Scientist: A lone histidine sits near the end of a largely hydrophobic helix in our target, a STAS/SEC14 domain-containing protein from Polyangiaceae. A 79-residue minibinder is modelled against that surface.

The target sequence is: MSTSSSFEERFGPHRLRFEAPNQICTVLDGSLSVDEAQGIIDRIYEIGRKHGPLLSMLDVTRYKTSGERVRQVFLRGSTERIPVVAGAIFGASFPIRIAMSMVLTAGAHILPSRFSFPVTFVATEAEARAWLASHRPADSERTGPGELLPTGT

The starting binder is: SKKKREKIKKAKKKLKELAKEFDKKSEEYEEELKEIDKREGKGGDDAEEFLKLKEEFKEKFEEYGKQVDEVIEEEEELQ

Here is the predicted structure of the unmutated complex.
Amino acid sequence: MSTSSSFEERFGPHRLRFEAPNQICTVLDGSLSVDEAQGIIDRIYEIGRKHGPLLSMLDVTRYKTSGERVRQVFLRGSTERIPVVAGAIFGASFPIRIAMSMVLTAGAHILPSRFSFPVTFVATEAEARAWLASHRPADSERTGPGELLPTGT
Amino acid sequence: SKKKREKIKKAKKKLKELAKEFDKKSEEYEEELKEIDKREGKGGDDAEEFLKLKEEFKEKFEEYGKQVDEVIEEEEELQ
Repeated sequence: MSTSSSFEERFGPHRLRFEAPNQICTVLDGSLSVDEAQGIIDRIYEIGRKHGPLLSMLDVTRYKTSGERVRQVFLRGSTERIPVVAGAIFGASFPIRIAMSMVLTAGAHILPSRFSFPVTFVATEAEARAWLASHRPADSERTGPGELLPTGT
Repeated sequence: SKKKREKIKKAKKKLKELAKEFDKKSEEYEEELKEIDKREGKGGDDAEEFLKLKEEFKEKFEEYGKQVDEVIEEEEELQ
């Protein structure tokens, strides 16, 4: 087979699915352990090295906060640019959205190589998929031309 | 019960406050980075000053993370 196939892997109760050609879908169920968090991160790098820039969808409907050690896992490690160009998170309760937003904000300052792609929170999987479709790597240029006329602000 | 609902509502309000405070600290950190970049004029990559700011921000992040975790854990116990 010359093209990639979809596949799914488990990290404890959590699942990471690759949907060809370039999307990953992660389902978090309960809290993450340090090993589970690190394993998922490492696997995303591996998938991206093989398949190129990825769109990342994250289902946090059943996710529970994981504490300081797991936050440190997300904020440490290689400065290799993560092969993710956009991320959509769905199913977050308000408390979980706050906790995750803090990690995203801190990550952008502490480890920008891993946290430099746009992320959105939406209510449903359908909304997540729609948002990700508008952020496909070949279709988007950011930072570019102003939408504003000469005045700006 | 009514008391439990009031405690959950209070917890959500506290989470909003913590998020706002953290966002403000993040903005202050960015402003300090820009000030360093202006003074240096050479790419803004002075290792010692950058590392000091980064360490201070990491400390603030963990401080707020702890408080958020505590509020979430209290809310979960009420459920």

How do they meet?

Colleague: All the structures and binding effects we discuss come from computational prediction, not from experiments. The binder lays two helices along the target's stretch from F94 to I110. Binder L15 and I72 meet target P95 at one end, binder F22 and F61 flank target M102 in the middle, and binder Y29 and F57 reach that histidine, H109.

Scientist: The starting design is our first reference, the best so far. The first trial is K16I, in the binder's first helix, where the lysine rests against target F94. Would that make a stronger or a weaker candidate?

Colleague: Stronger, the prediction suggests, so it becomes the reference. Isoleucine also lies against F94, and a fully hydrophobic side chain probably suits that aromatic ring better.

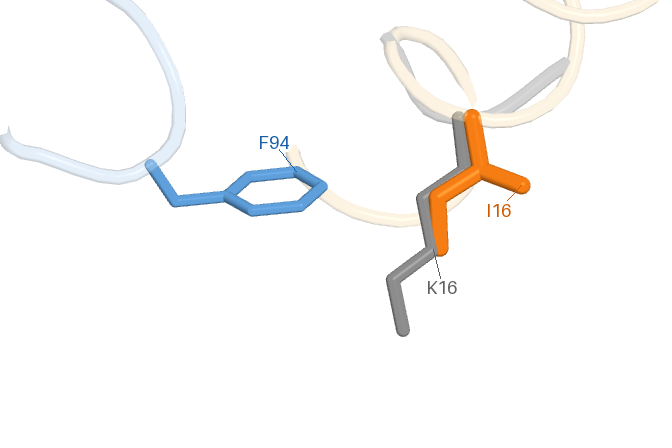
K16I beside target F94, with the old side chain in gray, the new one in orange and target residues in blue. The close-ups each come from a single predicted structure, whose polar contacts are dashed; the text counts only contacts that most of the models share.

Scientist: In the second helix, binder F57 touches target A106, H109 and I110. Is F57I harmful or helpful to the complex?

Colleague: Harmful, by prediction, and F57 stays. The variant has no reliable placement on the target. Isoleucine may be too small to span the surface the ring covers.

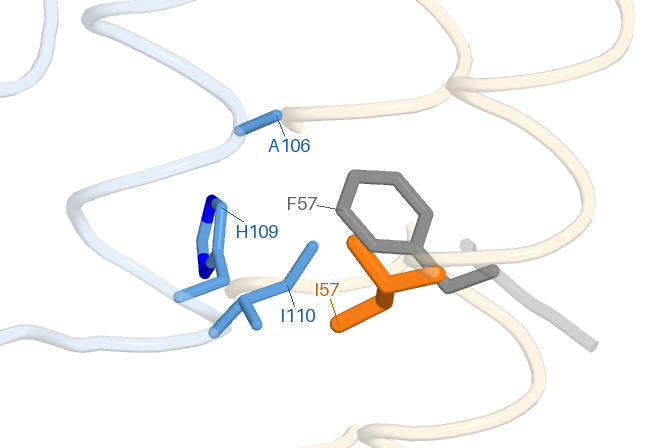
F57I with target A106, H109 and I110.

Scientist: Nearby, binder K54 leans on target I110 and hydrogen-bonds to its backbone. Is K54L worth pursuing?

Colleague: No, it is predicted to bind far worse, so we keep K54. No dependable pose emerges. Lysine may suit the exposed backbone at the end of the target helix, where leucine offers neither charge nor polarity.

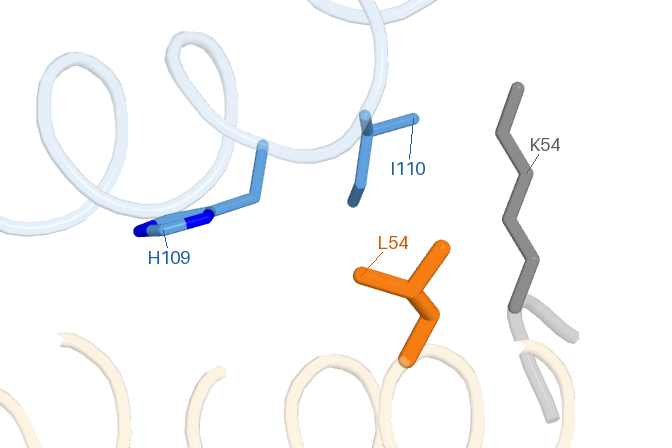
K54L with target H109 and I110.

Scientist: Binder S26, in the first helix, only grazes target T105 and H109. What's S26E likely to do to binding?

Colleague: Likely enhance it, and the change joins the reference. Glutamate reaches both residues and hydrogen-bonds to H109. Its extra length and its carboxylate plausibly suit this polar spot.

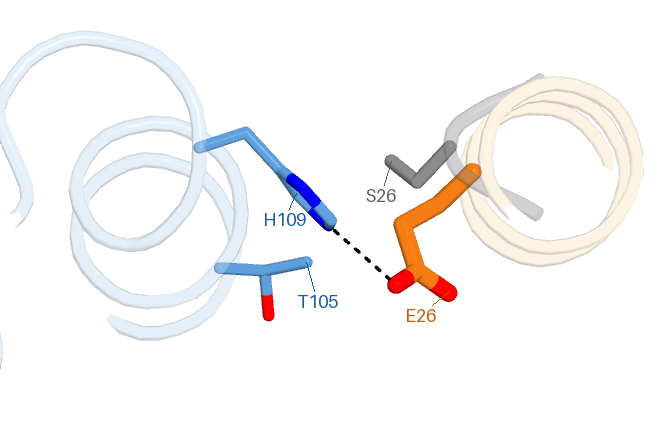
S26E with target T105 and H109.

Scientist: The next trial pairs A19R with G65F. Binder A19, in the first helix, touches target I98, while binder G65, in the second, hardly reaches target R71 and M102. Stronger or weaker?

Colleague: Much stronger, as modelled, and both changes are carried forward. R19 lies along target I98, S101 and M102 and hydrogen-bonds to S101 and T105. F65 settles against target R71, A99, M102 and V103, apparently filling space that glycine leaves empty. Either could help, and this trial can't divide the credit.

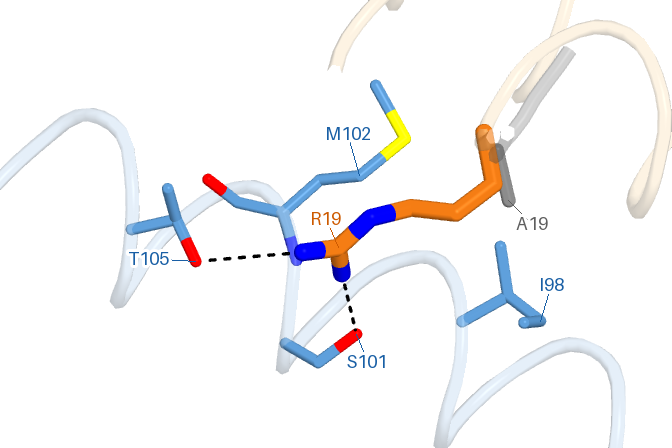
A19R with target I98, S101, M102 and T105.

Scientist: Near the binder's C-terminus, E76 touches K64 in a target loop and hydrogen-bonds to the backbone of target T65. Does E76N help or harm?

Colleague: Neither; the prediction is roughly neutral, and the reference keeps E76. Asparagine makes no lasting contact. Binder R19 also loses its packing against target S101, and binder D69 its hydrogen bond to T65, so these contacts seem to count for little.

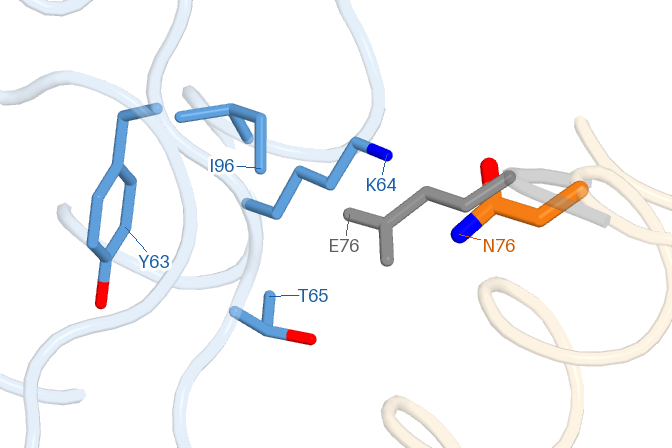
E76N with target Y63, K64, T65 and I96.

Scientist: Is R19P worth pursuing? It replaces the binder arginine that runs along target I98, S101 and M102 and bonds to S101 and T105.

Colleague: No, predicted binding is far worse, and R19 stays. The binder can't be placed with confidence. Proline lacks arginine's reach and hydrogen-bond donors, and it probably distorts the first helix too.

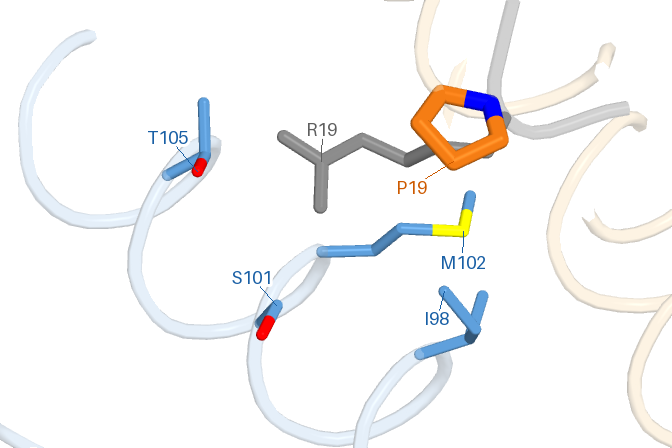
R19P with target I98, S101, M102 and T105.

Scientist: Binder E26 contacts target T105 and hydrogen-bonds to target H109. What's E26Q likely to do?

Colleague: It is expected to diminish binding, so the reference stands. Glutamine still touches H109 but loses the hydrogen bond and the T105 contact. The two side chains are nearly the same size, which points to the charged carboxylate as the useful feature.

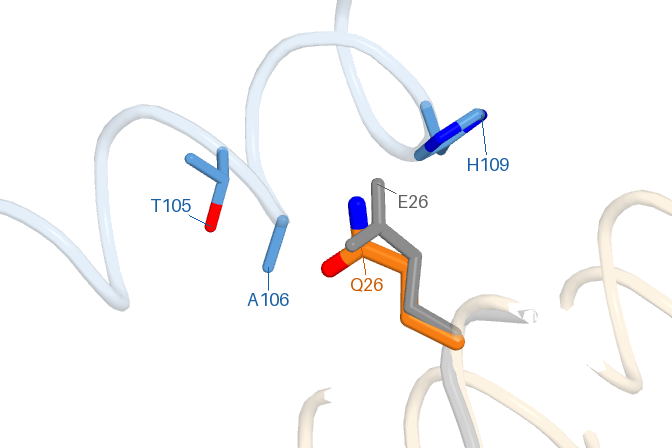
E26Q with target T105, A106 and H109.

Scientist: Suppose E26Q, at that same spot by T105 and H109, comes with E62P. Binder E62, in the second helix, forms a salt bridge with target R71 and sits near the like charge of target E68. A stronger or a weaker candidate?

Colleague: Far weaker in the prediction, and neither change is kept. There is no trustworthy pose to inspect. Since E26Q alone costs less, the proline probably adds damage, perhaps by bending the helix beside binder F61.

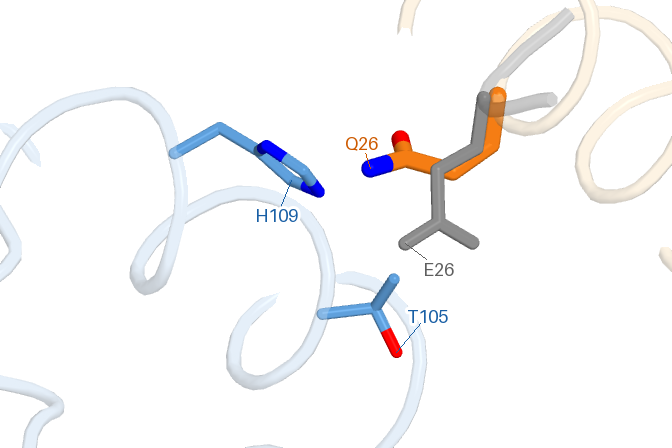
E26Q with target T105 and H109.

Scientist: Back to binder R19, with its hydrogen bonds to target S101 and T105 and its contacts with I98 and M102. Is R19F harmful or helpful?

Colleague: Very harmful, as computed, so arginine remains. The pose is uncertain. A ring might seem suited to the hydrophobic neighbours, but it is rigid and can't replace the bonds to those two hydroxyl-bearing residues, which may be the problem.

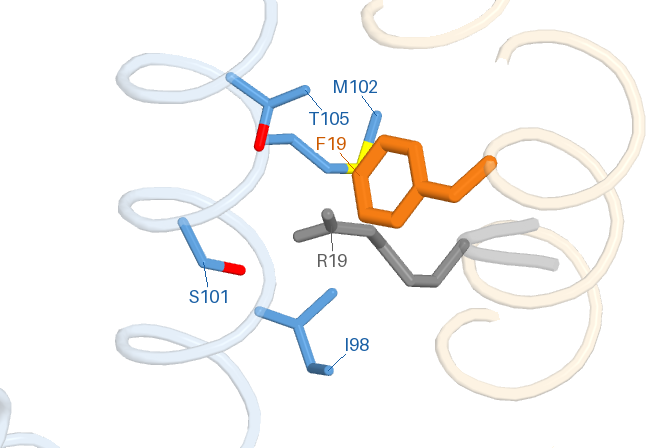
R19F laid onto the earlier design's pose, with target I98, S101, M102 and T105.

Scientist: Binder Y29, in the first helix, rests on target H109. Is Y29F worth pursuing?

Colleague: Not for binding, which is predicted to be about the same, and Y29 stays. Phenylalanine keeps the H109 contact, so the hydroxyl looks dispensable. Binder K54 also loses its hydrogen bond to the target's I110 backbone, suggesting that this bond alone doesn't explain the K54L result.

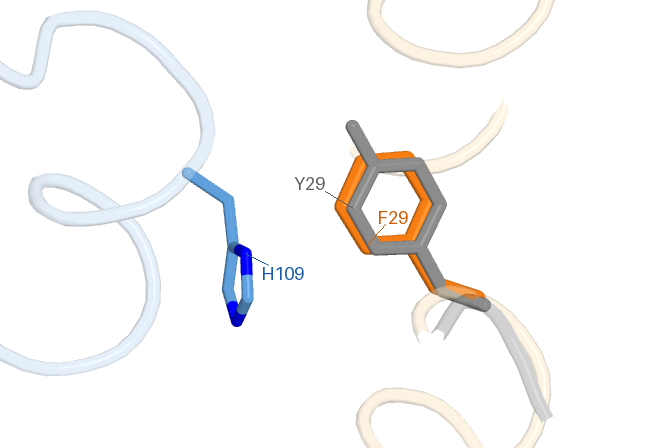
Y29F with target H109.

Scientist: What's R19M likely to do? Methionine is long and flexible, like the binder arginine that reaches target I98, S101, M102 and T105.

Colleague: Likely diminish binding a great deal, so the reference is unchanged. Methionine retains only the I98 contact. A flexible hydrophobic chain seems insufficient without arginine's hydrogen-bonding tip.

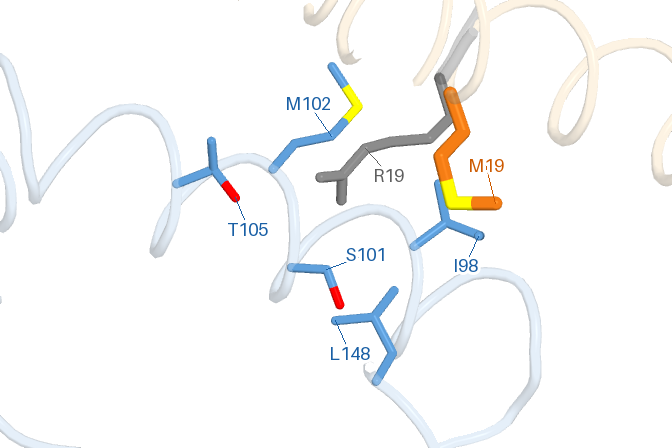
R19M with target I98, S101, M102, T105 and L148.

Scientist: One turn along the first helix, binder F22 sits against target M102, T105 and A106. Would F22V be stronger or weaker?

Colleague: Much weaker, the prediction says, and we keep F22. No convincing arrangement of the complex appears. Valine is short and less comfortable in a helix, and it probably leaves a hollow in the middle of the interface.

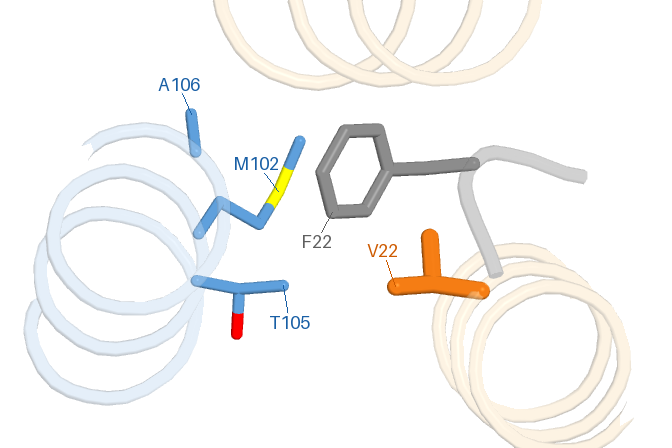
F22V with target M102, T105 and A106.

Scientist: Now take F22I together with Y29S. That replaces the binder ring on target M102, T105 and A106, and the one on target H109. Harmful or helpful?

Colleague: Predicted to be very harmful, and neither is adopted. Again the placement is unreliable. The result fits a need for a ring at binder position 22, but serine also strips the ring from position 29, so we can't assign the blame.

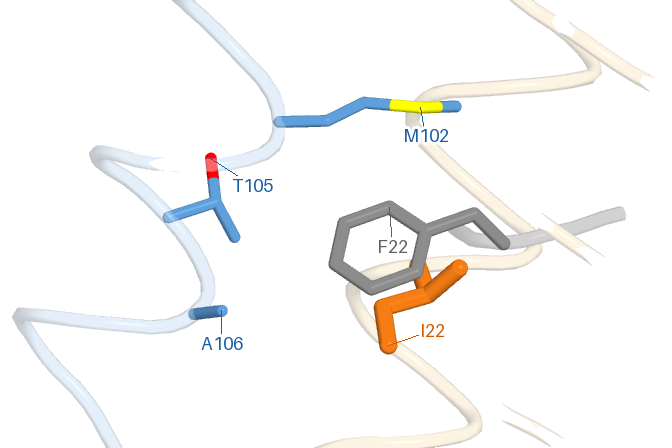
F22I with target M102, T105 and A106.

Scientist: E62K reverses the charge of the binder residue that pairs with target R71 and lies close to target E68. Is it worth pursuing?

Colleague: Not for binding; it is modelled as about equal, and E62 stays. Lysine touches E68, and the salt bridge to R71 is gone. Elsewhere, binder E76 gains packing against target T65, while binder E26 and V68 lose theirs against target H109 and A99, respectively. With both charges nearby on the target, the reversal may simply trade one attraction and repulsion for another.

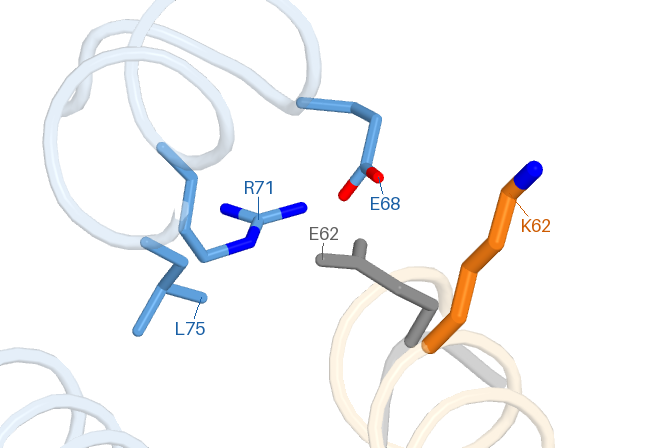
E62K with target E68, R71 and L75.

Scientist: What's E26Y likely to do, given that the binder's glutamate touches target T105 and H109 and hydrogen-bonds to the histidine?

Colleague: It is expected to diminish binding sharply, so E26 remains. Yet tyrosine touches both residues and also hydrogen-bonds to H109, so the contacts don't explain the result. The missing charge or the added bulk may be responsible.

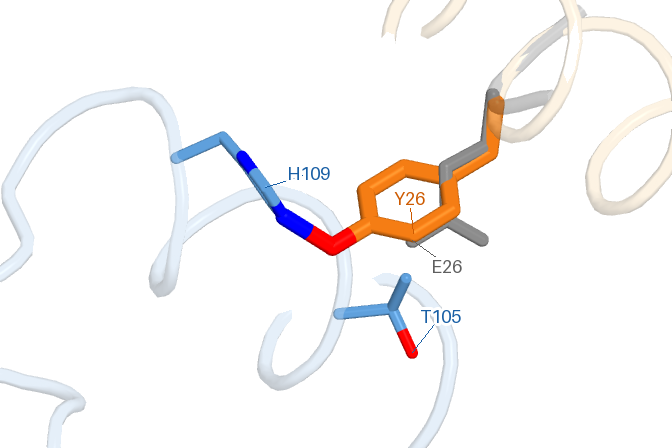
E26Y with target T105 and H109.

Scientist: Consider R19K with F22Y. Binder R19 bonds to target S101 and T105, and binder F22 covers target M102, T105 and A106. Is that candidate stronger or weaker?

Colleague: Far weaker, as computed, and both are set aside. Lysine touches target I98 and M102 but makes neither hydrogen bond. Tyrosine keeps M102 and swaps its other packing for hydrogen bonds to T105 and the A106 backbone. Binder E26 also loses contact with T105, and binder V68 with target A99. Even similar side chains seem to upset this close fit, though neither change is tested alone.

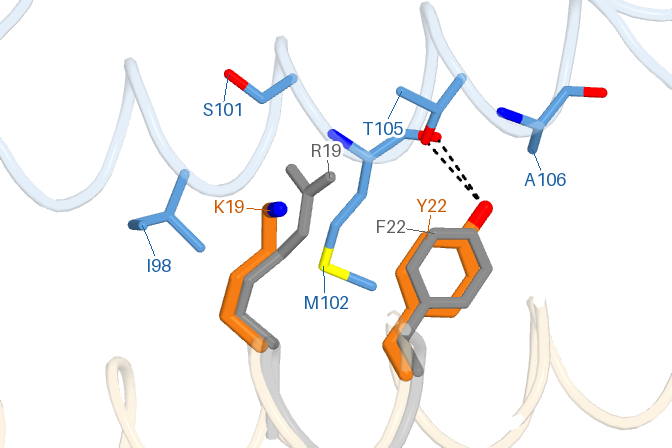
R19K and F22Y with target I98, S101, M102, T105 and A106.

Scientist: Toward the end of the second helix, binder E75 just brushes target P95. Is E75M harmful or helpful?

Colleague: Helpful, according to the prediction, and it enters the reference. Methionine rests against P95. Proline's nonpolar ring is probably a better partner for a flexible hydrophobic chain than for a carboxylate.

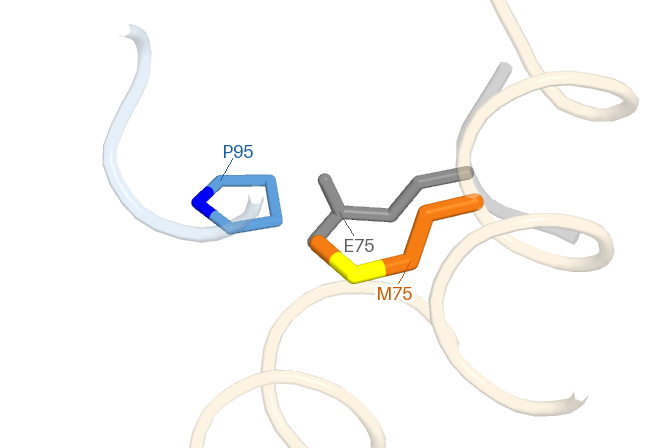
E75M with target P95.

Scientist: Binder E30, in the first helix, lies against target H109. Is E30L worth pursuing?

Colleague: Not for binding, which is predicted to be essentially unchanged, so E30 stays. Leucine touches H109 as well, suggesting that this edge contact doesn't depend on charge.

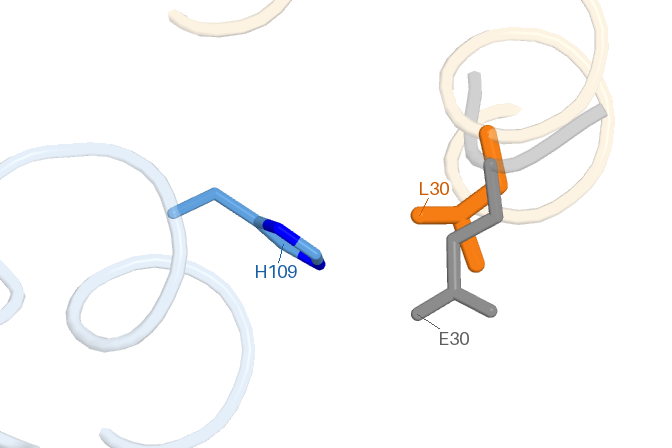
E30L with target H109.

Scientist: Which design comes out best overall?

Colleague: The one carrying K16I, A19R, S26E, G65F and E75M. It is predicted to be far better than the start, with a confidently modelled interface.

Its sequence is: SKKKREKIKKAKKKLIELRKEFDKKEEEYEEELKEIDKREGKGGDDAEEFLKLKEEFKEKFEEYFKQVDEVIEEMEELQ

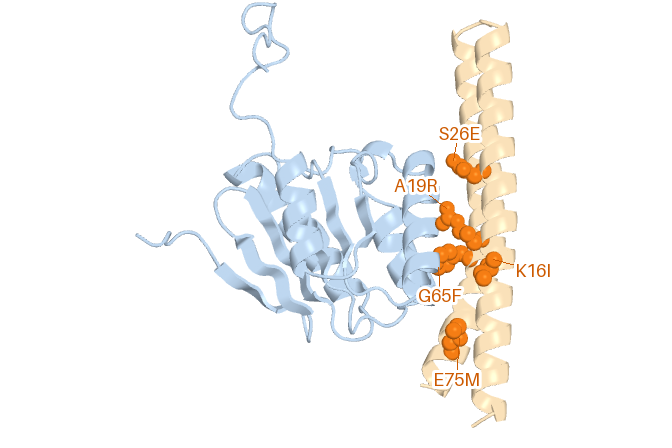
The whole final complex, with the target in pale blue, the binder in pale orange and the side chains that differ from the start as orange spheres.

Scientist: So what does this target want from a binder?

Colleague: The predictions favor aromatic rings over the target helix from M102 to I110. Binder F22 and F57 both fare better than smaller branched replacements. F61 and F65 complete that cluster, though neither is tested alone. At the target's F94 and P95, the predictions favor hydrophobic partners such as binder I16 and M75.

Beside the rings, they favor particular polar side chains on the binder: arginine at 19 for target S101 and T105, glutamate at 26 for target H109, and lysine at 54 by target I110. Binder positions 29, 30, 62 and 76 each tolerate a substitution without gaining from it. What the predictions advise against is putting proline in the helices, shrinking the central rings, or replacing R19, E26 or K54, even where a substitute offers similar size or similar contacts.